Researcher: The target is Actin-binding Rho-activating protein: MDDAHSHVSREVLELCLVIRQIGKSQEDGRAAVEFGRLFEHYVTISNKVVGVLLRARRQGLVHFEGEMLWQGRDDHVLIMLL

The starting nanobody, numbered sequentially along its chain, is: QVQLVETGGGLVQPGGSLRLSCTASGFSLDSPGNYWVRQAPGKGLEWLSGLHREDGTISYARSVKGRFTISRDNAKNTLYLQMNSLQPDDTAVYFCVKAIFDRSLGSPSIYWGQGTQVTVSS

In silico complex, binder last:
């Protein structure tokens, strides 16, 4: 349902704004940030950030490798804003 | 109370121009993390432009680069979006968004205005 995705995507868009603000700008204008750095900005609500990232990937807004993201293990995984 | 209020929307003919304003109260826009976002009818949210870094870096979505200009007047605590060469595809509700973080607070605080409608139609 397109309207339901739009309402839920506020969380996703907000995460994308954070990535854009703290990440490194690429030559093509896309931003990228390591998962560990992104996770640090979500300490107080951190158990939800991985779920929002997985949704953002399903919606084609970000890319990252791996089936799941775990703090520590995956800190250096690059989150690319598409 | 923290509040962002957008103004300047309305009906405009294709090829026309509008200037949107976003006035903040309860906090300053003088820091990084100032954005314009829009939502066309029945569509998802689309980021348009931002003053997003301390070094003054400005960026634009490809769909608006060259046509839209973001700016800020710190004395008026107001963010602007100058929109030129408007086309029917630019019809949307336009939102001002402010992102504030302090790593000591543990999460970003993200504020949205109520939105202002822009309609491009002959």

Modeller: All structures and binding changes here come from computational prediction, not laboratory measurement.

Researcher: Does the nanobody bind more tightly with S107D in CDR3?

Modeller: No, predicted binding is about the same, so the starting design remains the parent. Serine hydrogen-bonds to target T44 and rests against I45. Aspartate keeps a T44 bond, adds bonds to the backbone of V43 and T44, and leans on Y42 and T44. Burying a charge may offset the extra bonds.

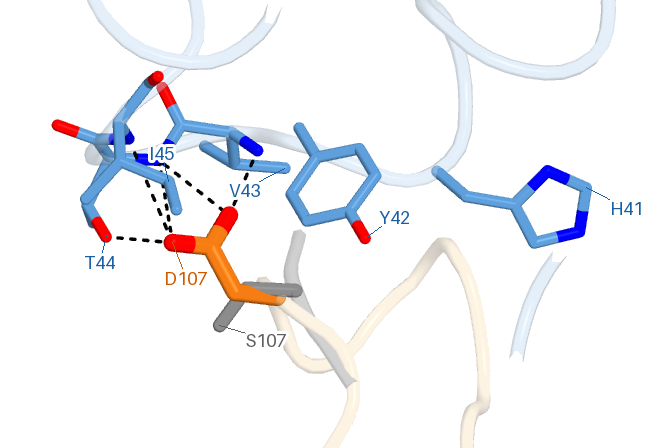
S107D is shown with target H41 through I45, the old side chain gray, the new one orange and the target's residues blue. Only one of the repeated predictions is pictured each time, with dashes for its possible hydrogen bonds; a bond that most other predictions lack is treated as absent in the text.

Researcher: Is R53Q+R103H worth synthesizing for tighter binding?

Modeller: No, it is predicted to bind worse. In the parent, CDR2's R53 hydrogen-bonds to target S25 and the backbone of R20 and G23, while CDR3's R103 forms a salt bridge with target E40. Shorter, largely neutral replacements could lose these links, but the variant cannot be placed reliably, and neither swap can be singled out.

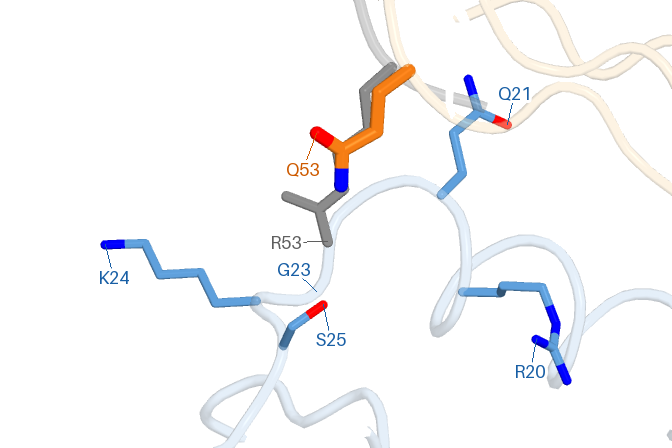
R53Q is shown with target R20, G23 and S25.

Researcher: What does I110Y do to binding?

Modeller: Predicted binding weakens. I110, in CDR3, lies against target E14. The tyrosine variant has no dependable bound structure, so I can only infer that the ring is too bulky there.

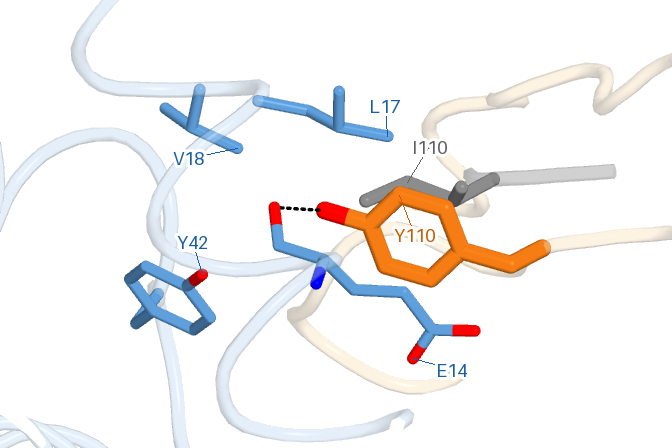
I110Y is shown with target E14, L17, V18 and Y42.

Researcher: Does G106M enhance binding?

Modeller: No, computed binding is essentially unaltered, and the parent stays. This CDR3 position shares a backbone hydrogen bond with target V43, which needs no side chain. Methionine retains it and adds packing against V43, but binder S107 loses contact with target I45, perhaps an even trade.

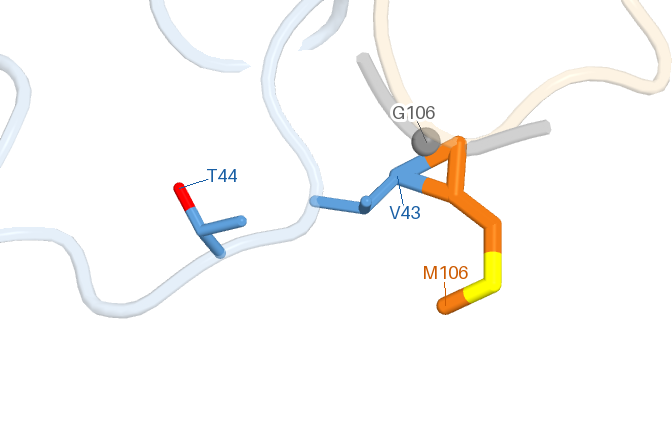
G106M is shown with target V43 and T44.

Researcher: Does A99I bind more tightly than the parent?

Modeller: Yes, it is predicted to, and it becomes the parent. Alanine at this CDR3 position only grazes target Q21, whereas isoleucine reaches L17, V18 and Q21. The larger nonpolar side chain probably fills a gap over this hydrophobic stretch of helix.

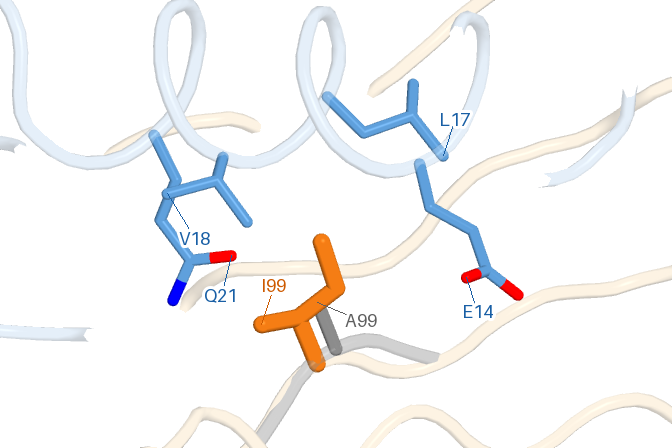
A99I is shown with target L17, V18 and Q21.

Researcher: Would adding I110V be worthwhile?

Modeller: Likely so: predicted binding improves, and the swap is carried forward. Valine, one carbon smaller, still sits against target E14. Elsewhere, binder H52 gains a hydrogen bond to the target's R20 backbone, and binder I99 loses its contact with Q21. The smaller residue may let the nanobody settle differently, though its own contacts don't explain the gain.

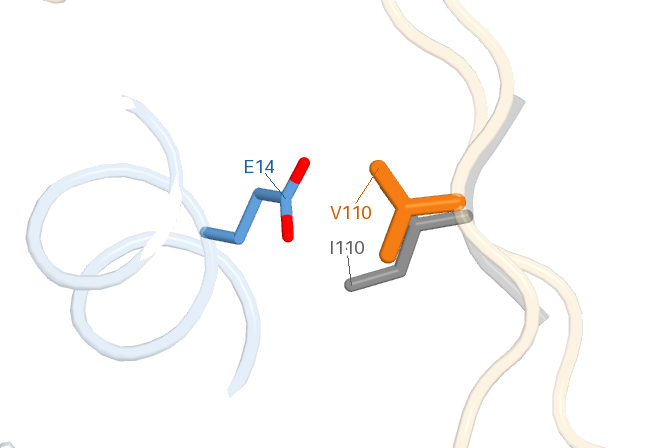
I110V is shown with target E14.

Researcher: What is the consequence of R53E+F101Y?

Modeller: Modelled binding becomes weaker. In CDR2, R53's hydrogen bond to the target's G23 backbone disappears, and glutamate finds no lasting partner. In CDR3, F101 nestles among target V18, Q21, I22 and H41, while tyrosine keeps only H41. Binder Y35 also loses its bond to the target's L17 backbone. Either swap could be responsible.

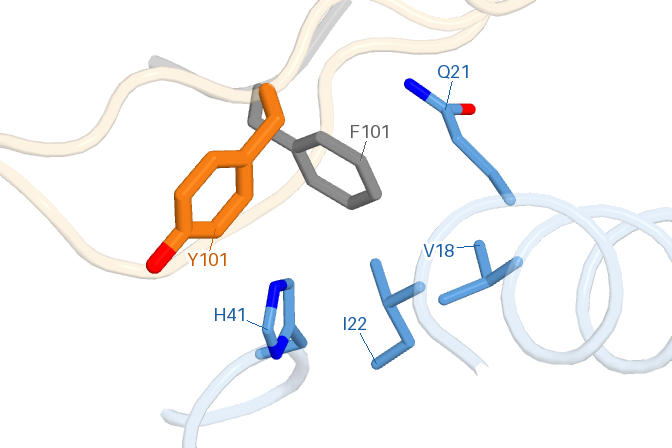
F101Y is shown with target V18, Q21, I22 and H41.

Researcher: Is binding enhanced by H52E+L105T?

Modeller: Yes, in the prediction, and both swaps join the parent. CDR2's H52 touches target R20 and Q21 and bonds to the R20 backbone; glutamate lies along R20 and forms a salt bridge with it. In CDR3, L105 only brushes target T44, and threonine only brushes E40. Nearby, binder G106 trades backbone bonds with target V43 and T44 for one with H41, and binder S107 gains a bond to T44. The charge pairing is a plausible cause, but this trial doesn't separate the swaps.

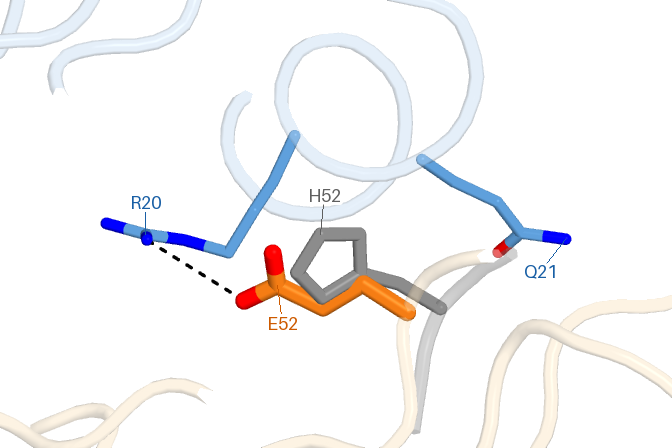
H52E is shown with target R20 and Q21.

Researcher: Does I99Q hold the target more tightly?

Modeller: No, predicted binding is far weaker. Isoleucine covers target L17, V18 and Q21, while the glutamine variant yields no trustworthy arrangement. A polar amide is probably costly to bury against leucine and valine, whose side chains offer no hydrogen bonds.

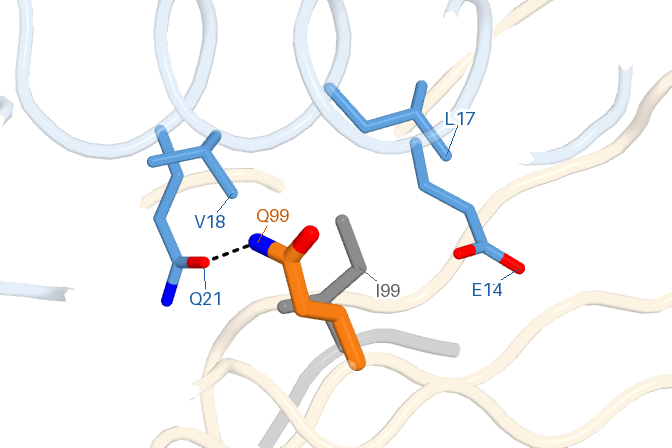
I99Q is shown with target L17, V18 and Q21.

Researcher: Is Y35F worth making?

Modeller: No, it is expected to bind worse. CDR1's Y35 rests on target L17 and hydrogen-bonds to Q21 and the L17 backbone. Phenylalanine keeps the packing but lacks the hydroxyl for either bond, which likely explains the decline. Binder G106 and P108 also lose contacts with target H41.

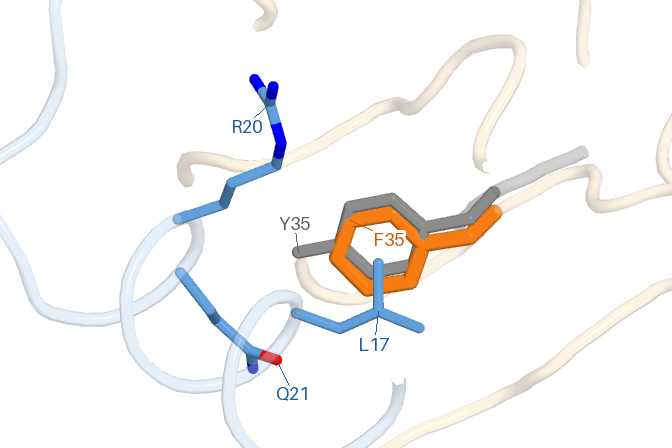
Y35F is shown with target L17, R20 and Q21.

Researcher: How does E52Y affect binding?

Modeller: Computed binding weakens. Tyrosine lies against target R20 and Q21, and binder R53 gains a bond to the Q21 backbone, but the salt bridge to R20 is gone. This suggests that complementing the arginine's charge matters more than covering extra surface.

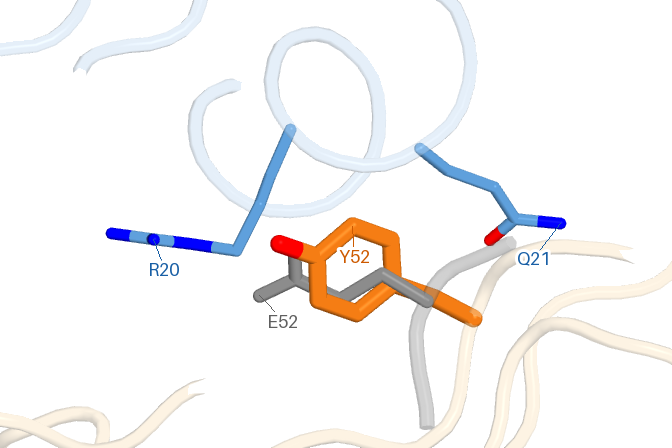
E52Y is shown with target R20 and Q21.

Researcher: Does F101Y on its own enhance binding?

Modeller: No, predicted binding is greatly diminished. The ring still meets target Q21, I22 and H41 but leaves V18. Hydrogen bonds from binder Y35 to target Q21 and from binder G106 to target H41 also disappear. The added hydroxyl probably fits poorly in this largely nonpolar site, displacing the ring and disturbing its neighbours.

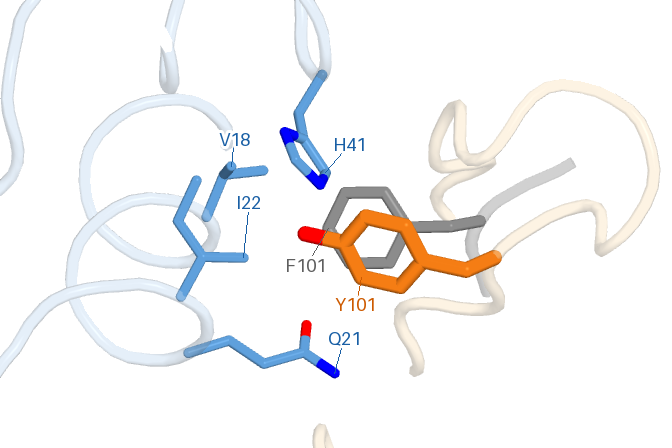
F101Y is shown with target V18, Q21, I22 and H41.

Researcher: Does E54S+P108Y bind more tightly than the parent?

Modeller: No, far less tightly, as modelled. Neither residue at CDR2 position 54 engages the target consistently. CDR3's P108 fits against target V18, H41 and Y42; tyrosine loses Y42, and binder F101 comes away from target V18, Q21 and I22. Replacing a compact, rigid proline may distort the loop, although E54S could contribute.

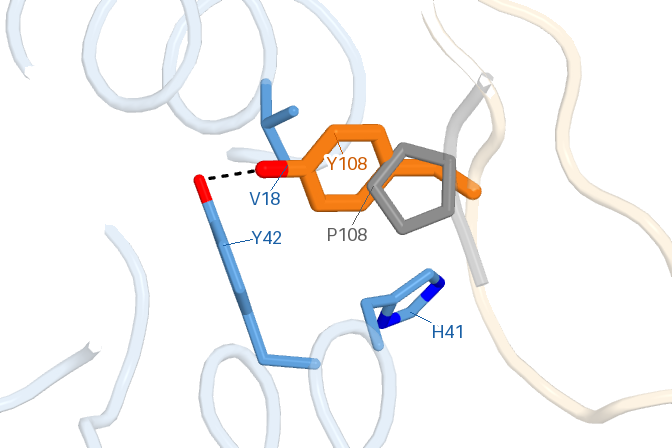
P108Y is shown with target V18, H41 and Y42.

Researcher: Is F101Y+P108Y a candidate for synthesis?

Modeller: No, its predicted binding is far worse. Of F101's target partners, Y101 retains only H41, now with a hydrogen bond. Binder Y108 touches target I22 and H41, giving up proline's V18 and Y42. Binder Y35, G106 and S107 lose hydrogen bonds too. With neither tyrosine reaching V18, the rings may be crowding each other.

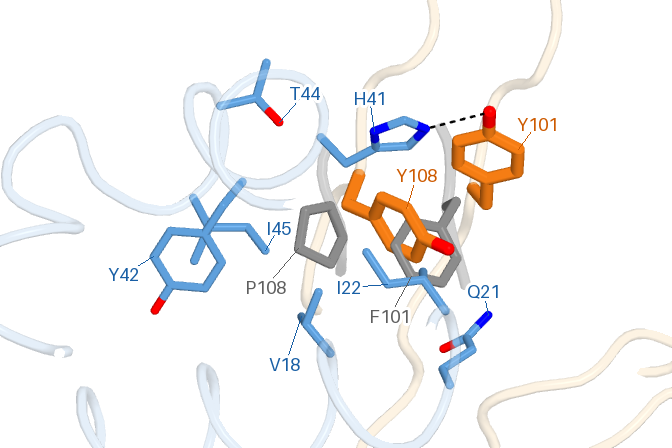
F101Y+P108Y is shown with target V18, Q21, I22, H41 and Y42.

Researcher: What happens to binding with I99L?

Modeller: It is predicted to weaken. Leucine meets the same target residues as isoleucine, L17, V18 and Q21, but the binder's framework W112 no longer packs against target E14. The contacts at position 99 don't explain the result; isoleucine's branching nearer the backbone may simply fit better.

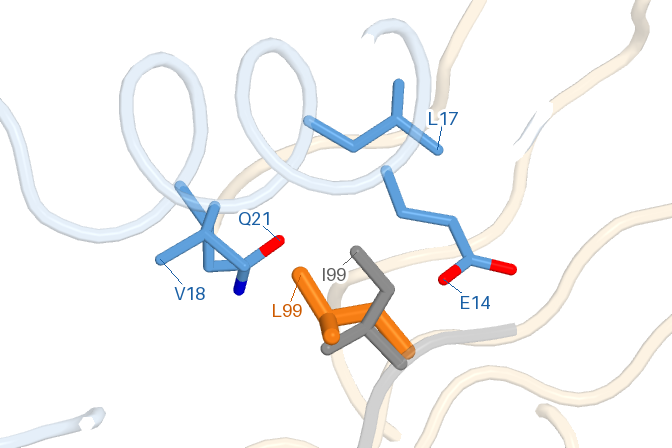
I99L is shown with target E14, L17, V18 and Q21.

Researcher: Is binding improved by I99H?

Modeller: No, computed binding falls sharply. The variant cannot be positioned with confidence, so its contacts are unknown. A flat, polar ring is presumably a poor substitute for isoleucine against target L17 and V18, consistent with the glutamine result.

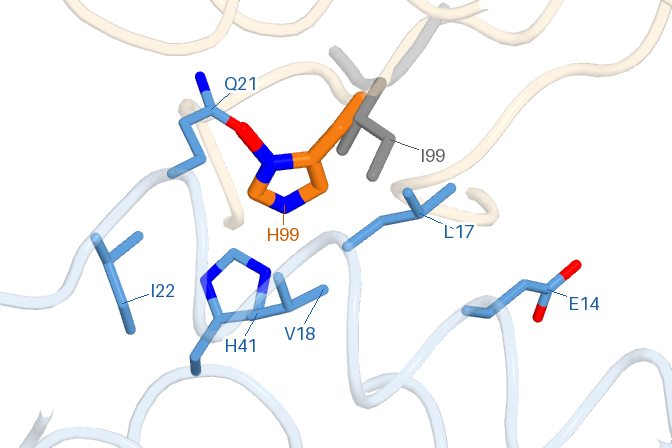
I99H is shown with target L17, V18, Q21 and their neighbours.

Researcher: Which design is best overall?

Modeller: The one carrying H52E+A99I+L105T+I110V. It is predicted to bind far better than the start, with moderate confidence in its interface. Its sequence is: QVQLVETGGGLVQPGGSLRLSCTASGFSLDSPGNYWVRQAPGKGLEWLSGLEREDGTISYARSVKGRFTISRDNAKNTLYLQMNSLQPDDTAVYFCVKIIFDRSTGSPSVYWGQGTQVTVSS

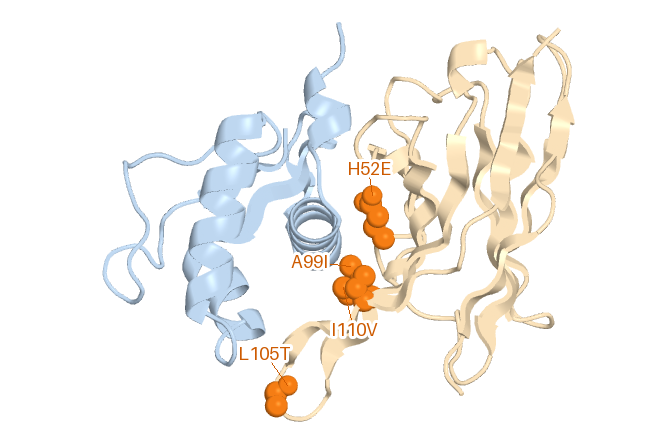
The final complex is shown with the target pale blue, the binder pale orange and side chains that differ from the start as orange spheres.

Researcher: What does this target want from a binder?

Modeller: The predictions favor closely fitted nonpolar side chains around target L17, V18 and I22, supplied by the binder's I99, F101 and P108, with a small valine at 110 beside target E14. Binder V97 and framework V37, L45, W47 and W112 extend the contact along the same helix, though no trial tests them.

Around that core, they favor specific polar partners: a tyrosine at binder position 35 to bond with target Q21 and the L17 backbone, and a glutamate at 52 to pair with target R20. Binder positions 106 and 107 look more tolerant, judging from one swap each.

They argue against polar residues or even leucine at binder position 99, tyrosine at 52, 101 or 110, and removing Y35's hydroxyl. Replacing R53 or P108 also looks risky, although that evidence comes only from paired swaps.